Designing an antibody Fv against a DUF7553 family protein

The starting design is an antibody Fv, with a heavy chain (HC) and a light chain (LC), modelled against a DUF7553 family protein from Haloarculaceae.

Target sequence, possibly a single domain: MASRLAIARDAVQTASERTDDPTVHEQCQSIVQALSGLAGEETLDDDVREGDRLEQLEHQLVKLGDQTDGVVQRQLSVARDNIDRFRQERAPDWESDSQ

Starting design: VH: QVQLQQSGPGLVKPSGTLSLTCAVSGASITGGYGWSWVRQSPGRGLEWIGGIYAGGYAVYSPSLKSRVTMSVDQPKNQFSLHLTSVTAADTAVYYCARDEEGLDYWGQGTLVTVSS VL: DIQLTQSPSSLSVSVGDRVTITCRASQAIKKSLAWYQQKPGKAPKLLLYAASKLQSGVPSRFSGSGSGTDFTLTISSLQPEDFATYYCQHYKKLMFFGGGTKVEIK

The predicted pose of the binder on its target:
């Protein structure tokens, strides 16, 4: 079973491999590194810090998606969707109280 | 050698549900590819129905999205199509395909006839 | 929604001819356009992607060009195995196919 963050990382890695734009490539590699660290995360104590970092990564992915097309853009969309689902599954607030 | 093998019934009653499965060999369903369904009716061109990625990210054609769902079965290395409330207009050859830059591998096709 | 209009809808040609097929998008797209070949009773086969990039195993007599709204598929010297129907496809979040161009023997 692949985790949400591992799926997102692999999608960004695919985008980095497919892009002809060196700037997009370098930005994708930076995001891959960040997601690799978070996907290997052993502690859940820092959920708020993880949320802030993931929100920043999602913002970066939106900007990259706007600059890209084809398979690169689609893989960045996959990454963003999986990060968003990961964050929703770990939402801290009143949304969880209705259980 | 990636191969996509389709299965599912070729006859569906009106108002019923069309269900097809595509088994993938030679590649992992989680290998970062999209997995699409496309249909082709006799005398008409090709129509993309939608696509899905491992993890559940899915996009459906706007004209069909109210009646279509797709799913991935990771352990079986398969993905599936469900189209509800079918009519004669849904009679077509249905293809599964792997989506990368374009649809690079295709299933063999399944003729699905909607008839009472 | 993007509509793709292929022209001509059919074409009668001889082996050795240069064949050009046009695909026009209803609004500007970048280069996310693919071309497929389909023979009767068979699934389509990907020929070109990203408007001009040749899929592995496809002969170099096939080429593609275009961006924006106007795209072409060219077969520089038609071979007997090239008689088929050809489809263009735009692929982004949503995917749209052209109506096809049947290339048949004169």
């Amino acid at each position: 079973m692949a985790s949400r963050l591992a799926i997102a990382r692999d999608a960004v890695q695919t985008a980095s491999e497919r892009t002809d734009d060196p700037t997009v490539h370098e930005q994708c590699q930076s995001i891959v590194q960040a997601l690799s660290g978070l996907a290997g995360e052993e502690t859940l104590d820092d959920d708020v810090r993880e949320g802030d970092r993931l929100e920043q990564l999602e913002h970066q992915l939106v900007k990259l998606g706007d600059q890209t097309d084809g398979v690169v853009q689609r893989q960045l969309s996959v990454a963003r969707d999986n990060i968003d689902r990961f964050r929703q599954e770990r939402a801290p607030d009143w949304e969880s109280d209705s259980q | 050698q990636v191969q996509l093998q389709q299965s599912g019934p070729g006859l569906v009653k009106p108002s019923g549900t069309l269900s097809l499965t595509c088994a993938v060999s030679g590649a992992s369903i989680t290998g970062g590819y999209g997995w699409s369904w496309v249909r082709q009716s006799p005398g008409r061109g090709l129509e993309w129905i939608g696509g899905i990625y491992a993890g559940g990210y899915a996009v459906y054609s706007p004209s069909l999205k109210s009646r279509v769902t797709m799913s991935v079965d990771q352990p079986k290395n398969q993905f599936s199509l469900h189209l509800t409330s079918v009519t004669a207009a849904d009679t077509a050859v249905y293809y599964c395909a792997r989506d990368e830059e374009g649809l690079d591998y295709w299933g063999q096709g399944t003729l699905v006839t909607v008839s009472s | 929604d993007i509509q793709l209009t292929q022209s001509p809808s059919s074409l009668s040609v001889s082996v050795g001819d240069r064949v050009t097929i046009t695909c026009r998008a209803s609004q500007a797209i970048k280069k996310s356009l693919a071309w497929y070949q389909q023979k009767p009773g068979k699934a389509p086969k990907l020929l070109l992607y990203a408007a001009s990039k040749l899929q592995s195993g496809v002969p170099s007599r096939f080429s593609g060009s275009g961006s924006g709204t106007d795209f072409t598929l060219t077969i520089s010297s038609l071979q007997p195995e090239d008689f088929a129907t050809y489809y263009c496809q735009h692929y982004k979040k949503l995917m749209f196919f052209g109506g096809g161009t049947k290339v048949e023997i004169k």

Numbering runs sequentially along each chain, and residues without an HC or LC label belong to the target. All structures and binding outcomes here are computed predictions, with no experimental measurements behind them.

The Fv sits on a mostly helical surface. In CDR-H3, HC Asp99 and HC Glu100 form salt bridges with Arg74 and Arg18, respectively. In CDR-H2, HC Tyr53 and HC Tyr57 rest against the helix carrying Val78, while the light chain meets the loop at Asp69 and Gly70. Each step mutates the template, meaning the best design so far, and is compared with it.

Step 1. Glutamine in place of HC Asp99 is expected to reduce affinity sharply. The aspartate pairs with Arg74, and without it the model finds no reliable binding arrangement. A neutral amide can hydrogen-bond but cannot balance arginine's charge, which probably explains the loss.

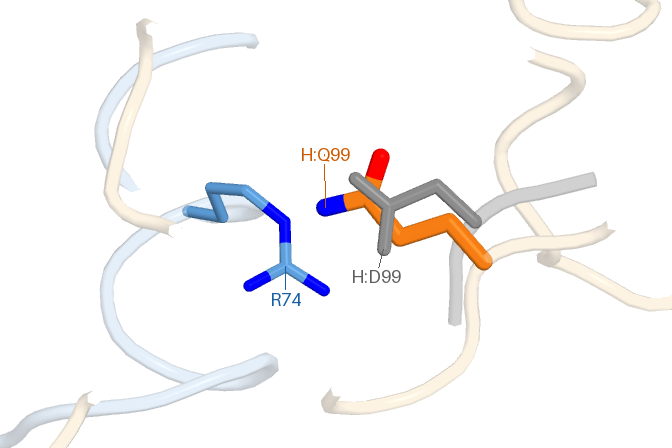
Glutamine in place of HC Asp99 beside Arg74, with the old side chain gray, the new one orange and target residues blue. Only one of the repeated predictions is pictured each time, with dashes for its possible hydrogen bonds; the text counts only contacts that most of the models share.

Step 2. With tyrosine in place of LC Lys93, in CDR-L3, predicted affinity is higher. The lysine makes no lasting contact, whereas the ring lies against Ser77, plausibly covering unused surface. The Fv also shifts: HC Tyr33 meets Arg18 and HC Tyr53 settles against Arg74 and Gln75, while backbone hydrogen bonds to Arg4 and Arg85 disappear. This variant becomes the template.

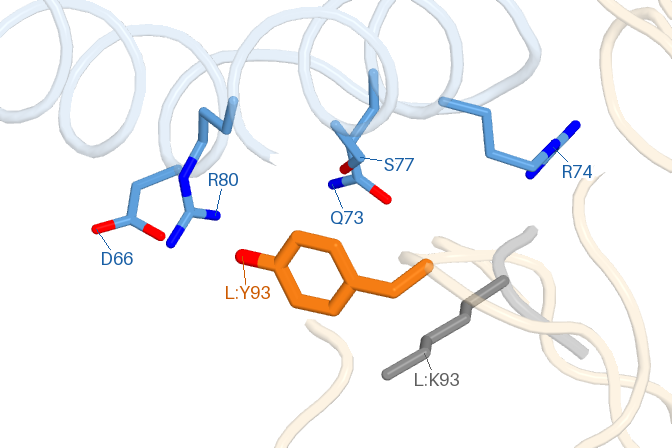
Tyrosine in place of LC Lys93, with Gln73, Arg74 and Ser77 among the residues drawn.

Step 3. Methionine in place of LC Lys30, in CDR-L1, is inferior by the score. The lysine only grazes Asp66, and methionine makes no consistent contact. The backbone hydrogen bond from HC Gly32 to Gln75 also goes. A positive charge may suit this acidic part of the target even without a close salt bridge.

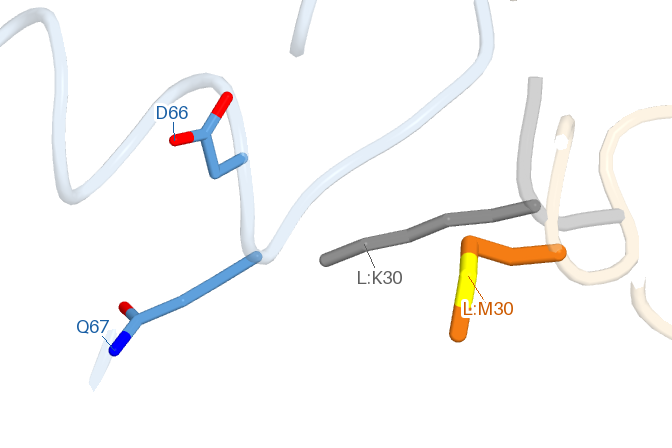
Methionine in place of LC Lys30, with Asp66 and Gln67.

Step 4. Phenylalanine in place of HC Gly55, in CDR-H2, lowers predicted affinity. Glycine hardly reaches Asp10, while the ring presses against Ala6, Ile7 and Asp10. Elsewhere, a salt bridge between LC Lys92 and Asp66 is lost. The added contact does not pay off, perhaps because a nonpolar ring offers the acidic Asp10 no polar partner.

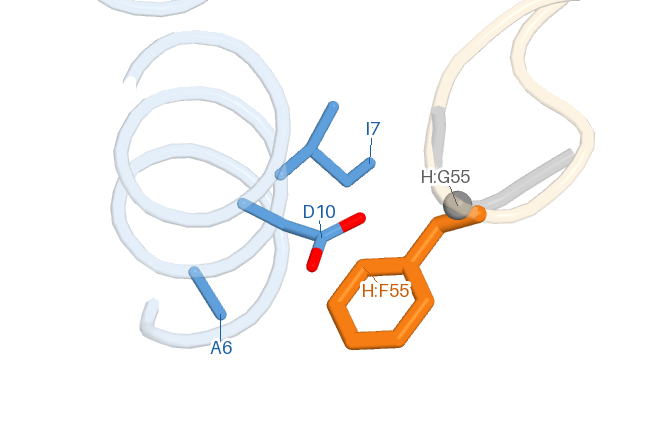
Phenylalanine in place of HC Gly55, with Ala6, Ile7 and Asp10.

Step 5. Glutamate in place of HC Tyr53, together with histidine in place of LC Lys30, is far inferior by the score. The tyrosine lies against Val71, Arg74, Gln75 and Val78 and hydrogen-bonds to Arg74; the lysine just brushes Asp66. The variant cannot be placed with confidence. Losing the ring's broad contact is a likely cause, but the mutations are not tested separately.

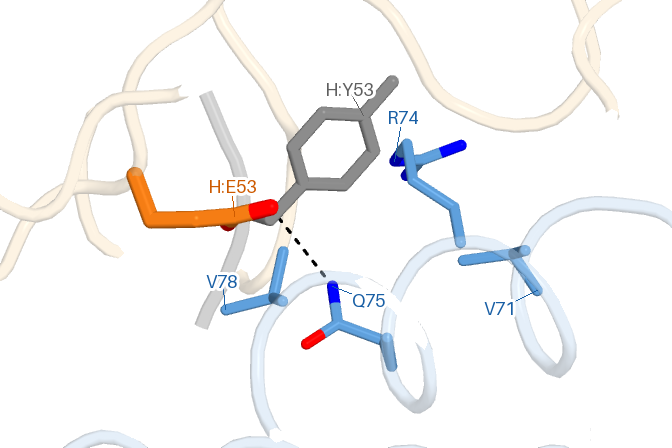
Glutamate in place of HC Tyr53, with Val71, Arg74, Gln75 and Val78.

Step 6. Predicted affinity is much lower with glutamine in place of both HC Tyr33 and HC Tyr53. The first ring, in CDR-H1, rests on Arg18, and the second spans the patch from Val71 to Val78. No dependable pose remains. Glutamine keeps hydrogen-bonding ability but lacks a broad flat face, which may matter at either position or both.

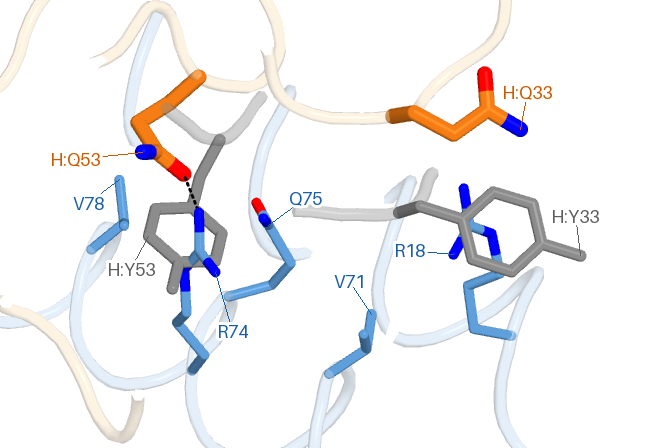
Glutamine in place of HC Tyr33 and HC Tyr53, with Arg18, Val71, Arg74, Gln75 and Val78.

Step 7. Phenylalanine in place of HC Ala54 is expected to reduce affinity greatly. Alanine fits against Asp10 and Ala11 while its backbone hydrogen-bonds to Gln75. The variant's placement is uncertain, so no new contacts can be read, but the space is probably too tight for a ring.

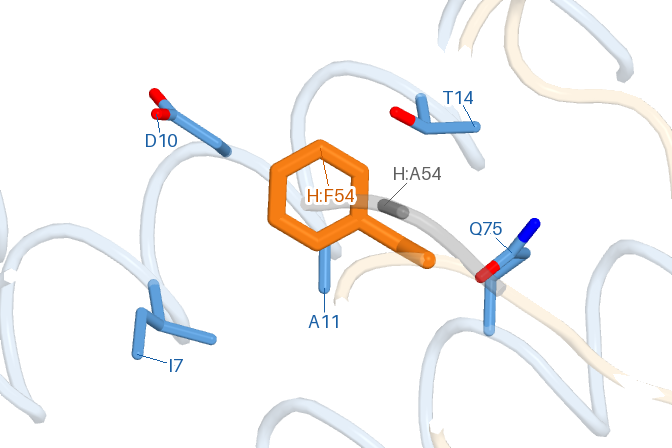
Phenylalanine in place of HC Ala54, with Asp10, Ala11, Thr14 and Gln75 among the residues drawn.

Step 8. Tryptophan in place of HC Gly34 and glutamine in place of LC Ser32 give a design that is far inferior by the score. The glycine lightly touches Val71, and the serine skims Asp69 and Gln73. The model no longer settles on a binding position. Both replacements add bulk close to the target, so crowding at either site is plausible.

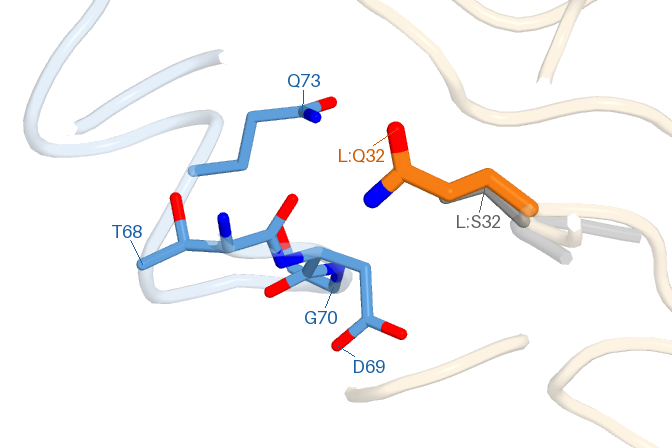
Glutamine in place of LC Ser32, laid onto the template's pose, with Thr68, Asp69, Gly70 and Gln73.

Step 9. Serine in place of HC Ala54, with tyrosine in place of HC Gly55, leaves predicted affinity about the same. Serine gives up alanine's contacts, while tyrosine covers Ile7, Asp10 and Ala11 and hydrogen-bonds to Gln75. As the Fv shifts, HC Glu101 gains contacts at Gly70 and Val71, but HC Tyr53 loses packing on Arg74 and Val78. Gains and losses appear to cancel, and the template stays.

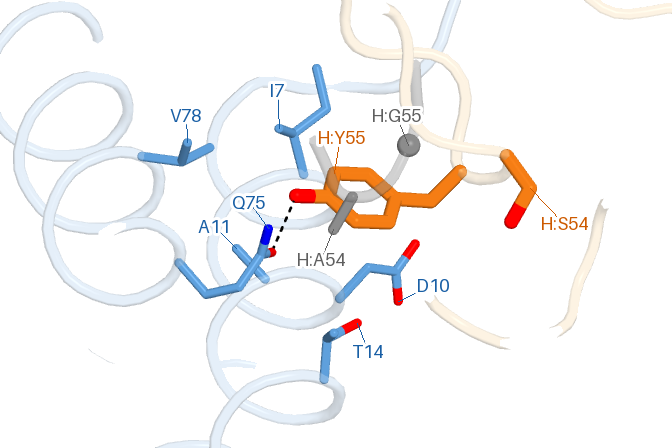
Serine in place of HC Ala54 and tyrosine in place of HC Gly55, with Ile7, Asp10, Ala11 and Gln75.

Step 10. Arginine in place of HC Gly55, with glutamine in place of LC Met95, is expected to enhance affinity. Arginine lies along Ala6 and Ile7 and forms a salt bridge with Asp10, despite the like charge of nearby Arg9. Glutamine only grazes Arg74, where methionine packs against it. The pose shifts, bringing HC Tyr57 against Asp81 and HC Glu100 against Arg18 and Arg74, while HC Tyr33 and HC Tyr53 lose some packing. The salt bridge may help, but neither mutation is isolated. Both join LC Tyr93 in the new template.

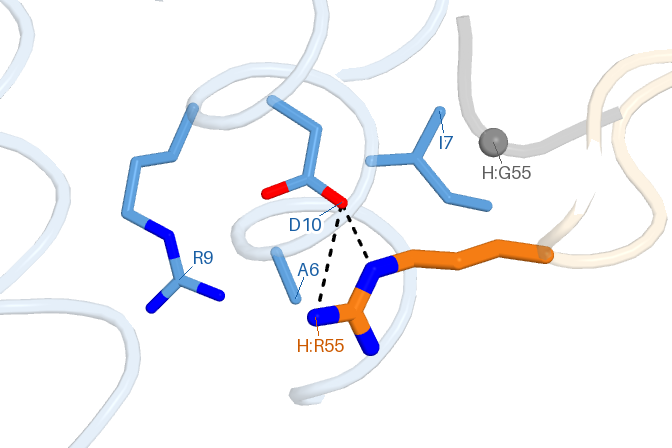
Arginine in place of HC Gly55, with Ala6, Ile7, Arg9 and Asp10.

Step 11. Threonine in place of HC Asp99 makes predicted affinity much lower. Aspartate holds Arg74 through a salt bridge and a backbone hydrogen bond, and the variant has no trustworthy pose. Since both a longer and a compact neutral side chain fare badly here, the negative charge seems to be what counts.

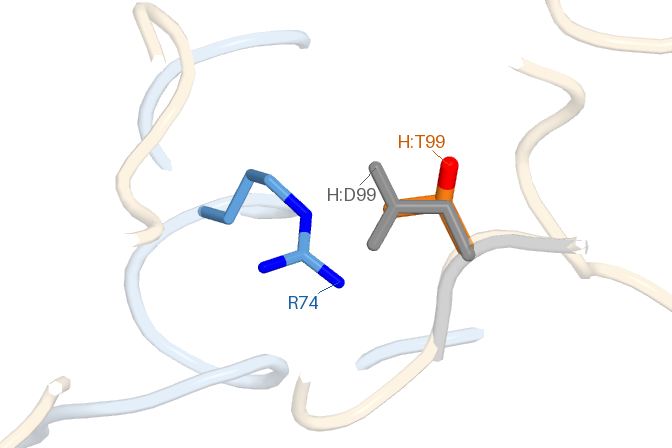
Threonine in place of HC Asp99, with Arg74.

Step 12. Isoleucine in place of LC Tyr93 is far inferior by the score. In this template, the tyrosine lies against Ser77 and Val78 and hydrogen-bonds to Asp81. Isoleucine touches the same residues but cannot make that bond. Hydrogen bonds from HC Tyr53 to Arg74 and from LC Lys31 to Asp69 also vanish. Nonpolar contact alone seems a poor substitute for a ring with a hydroxyl.

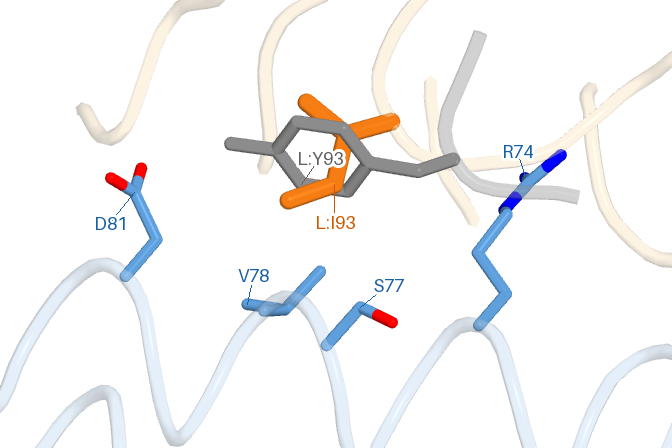
Isoleucine in place of LC Tyr93, with Arg74, Ser77, Val78 and Asp81.

Step 13. With lysine in place of HC Arg55 and arginine in place of LC Lys31, the score is essentially unchanged. The new lysine merely brushes Ile7, losing the Asp10 salt bridge but also the close approach to Arg9. LC Arg31 keeps the backbone hydrogen bond to Asp69, and several heavy-chain contacts rearrange. The Asp10 bridge thus looks dispensable, at least in this combination. The template is retained.

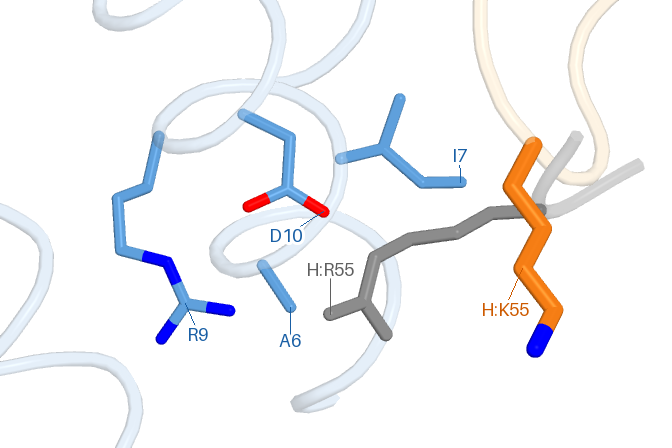
Lysine in place of HC Arg55, with Ala6, Ile7, Arg9 and Asp10.

Step 14. Aspartate in place of HC Gly31, in CDR-H1, is expected to reduce affinity sharply. Glycine hydrogen-bonds to Arg18 through its backbone, and the variant yields no credible pose. An acid might seem a good match for arginine, but the loop may need a backbone shape that glycine adopts more easily.

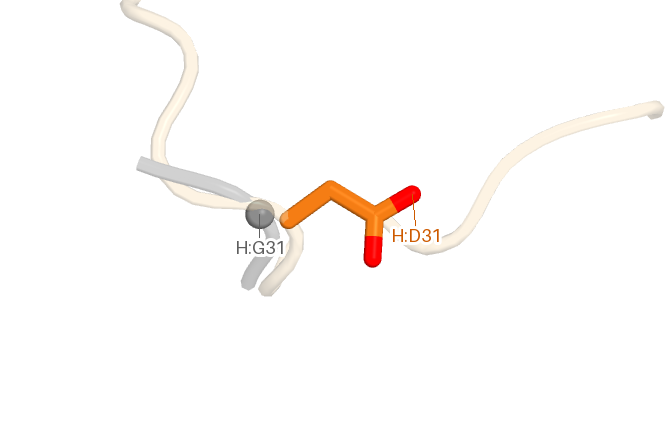
Aspartate in place of HC Gly31, laid onto the template's pose, with no target residue near enough to draw.

Step 15. Predicted affinity falls steeply with glutamine in place of HC Glu100. Glutamate lies against Arg18, forms a salt bridge with it and hydrogen-bonds to Arg74 through its backbone. Glutamine scarcely touches Arg18, and the Fv shifts, losing the backbone bonds of HC Gly31 and HC Gly32. The side chains are nearly the same size, which points to charge as the cause.

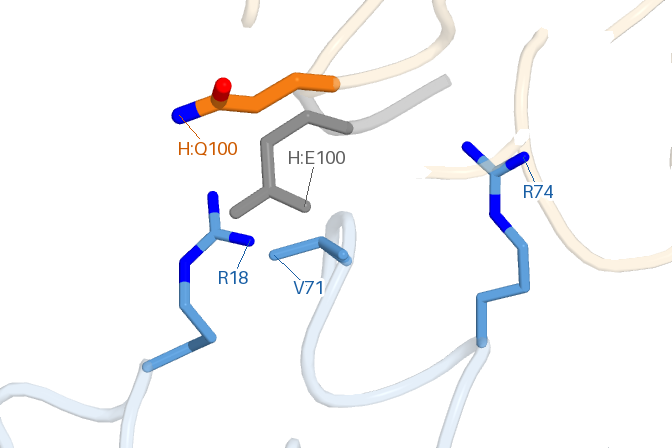
Glutamine in place of HC Glu100, with Arg18, Val71 and Arg74.

Step 16. Aspartate in place of HC Glu101 is inferior by the score. Glutamate rests on Gly70 and Val71; the shorter aspartate stays on Val71 and hydrogen-bonds to its backbone but leaves Gly70. The CDR-H1 backbone bonds rearrange, and HC Tyr53 trades its hydrogen bond to Arg74 for packing. With charge preserved, reach may be the difference.

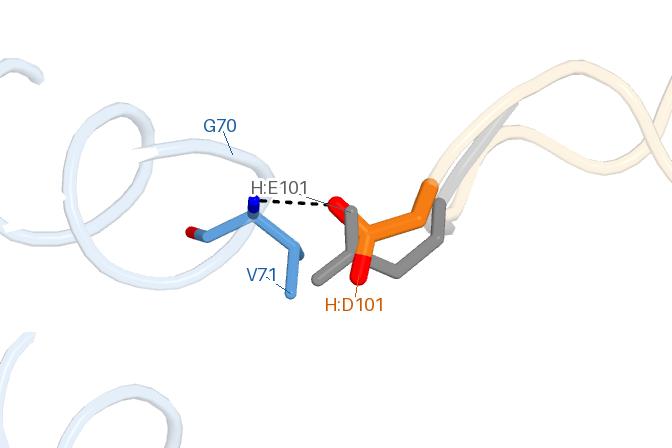
Aspartate in place of HC Glu101, with Gly70 and Val71.

Step 17. Aspartate in place of HC Glu100, combined with arginine in place of LC Tyr93, gives much lower predicted affinity. Aspartate keeps the Arg18 salt bridge and the backbone bond to Arg74 but no longer packs against Arg18. Arginine keeps Ser77 and forms a salt bridge with Asp81, yet leaves Val78 and approaches the positive Arg85. Lost packing or repulsion could be responsible, and neither mutation can be singled out.

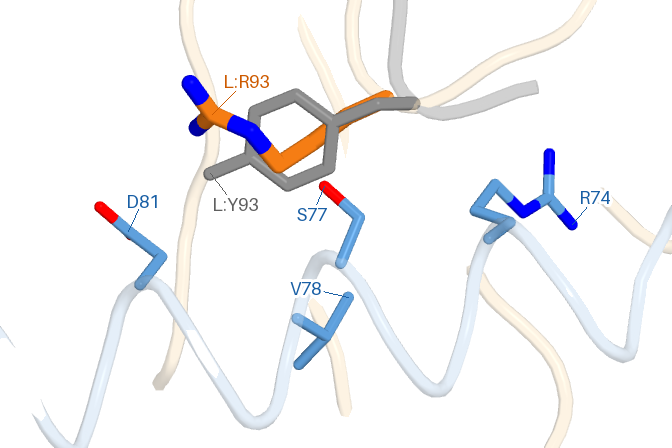
Arginine in place of LC Tyr93, with Arg74, Ser77, Val78 and Asp81.

Step 18. Glutamine in place of HC Tyr57 is far inferior by the score. The tyrosine touches Ile7, Val78, Asp81 and Asn82 and hydrogen-bonds to Asp81. With glutamine, the model cannot position the Fv reliably. A narrow, flexible side chain probably cannot span these helices as the ring does.

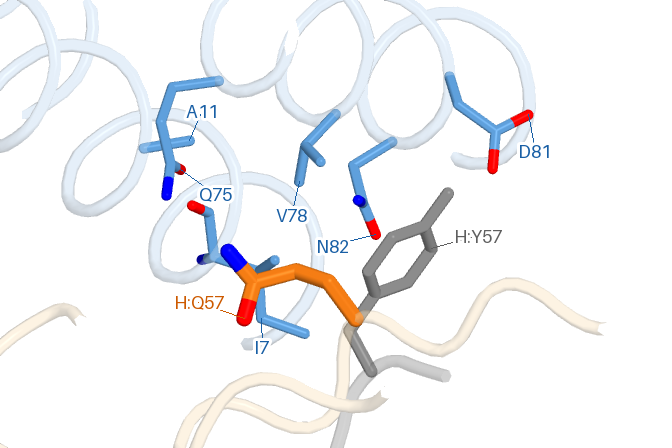
Glutamine in place of HC Tyr57, laid onto the template's pose, with Ile7, Val78, Asp81 and Asn82.

The best design overall is the template from step 10, carrying tyrosine in place of LC Lys93, arginine in place of HC Gly55 and glutamine in place of LC Met95. It is far superior to the start by the score, and its interface is predicted with confidence.

Final design: VH: QVQLQQSGPGLVKPSGTLSLTCAVSGASITGGYGWSWVRQSPGRGLEWIGGIYARGYAVYSPSLKSRVTMSVDQPKNQFSLHLTSVTAADTAVYYCARDEEGLDYWGQGTLVTVSS VL: DIQLTQSPSSLSVSVGDRVTITCRASQAIKKSLAWYQQKPGKAPKLLLYAASKLQSGVPSRFSGSGSGTDFTLTISSLQPEDFATYYCQHYKYLQFFGGGTKVEIK

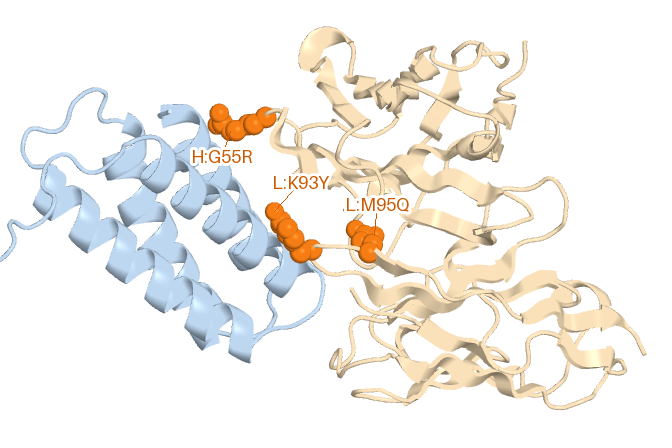
The whole final complex, with the target pale blue, the binder pale orange and side chains that differ from the start as orange spheres.

Against this target, the predictions favor acidic CDR-H3 side chains facing its arginines: HC Asp99 for Arg74 and HC Glu100 for Arg18. They prefer glutamate's length at HC 101, over Gly70 and Val71. Around Val78, they favor tyrosines that combine packing with hydrogen bonding: HC Tyr57 and LC Tyr93 toward Asp81, and probably HC Tyr53 toward Arg74, though it is only changed in paired mutations.

They also favor glycine at HC 31, a small residue at HC 54 and lysine at LC 30 beside the acidic loop. HC 55 is more tolerant: arginine, paired with LC Gln95, appears in the best design, while phenylalanine is disfavored. The changes to avoid are neutralizing HC Asp99 or HC Glu100, replacing the interface tyrosines, and adding bulk where small residues sit close to the target.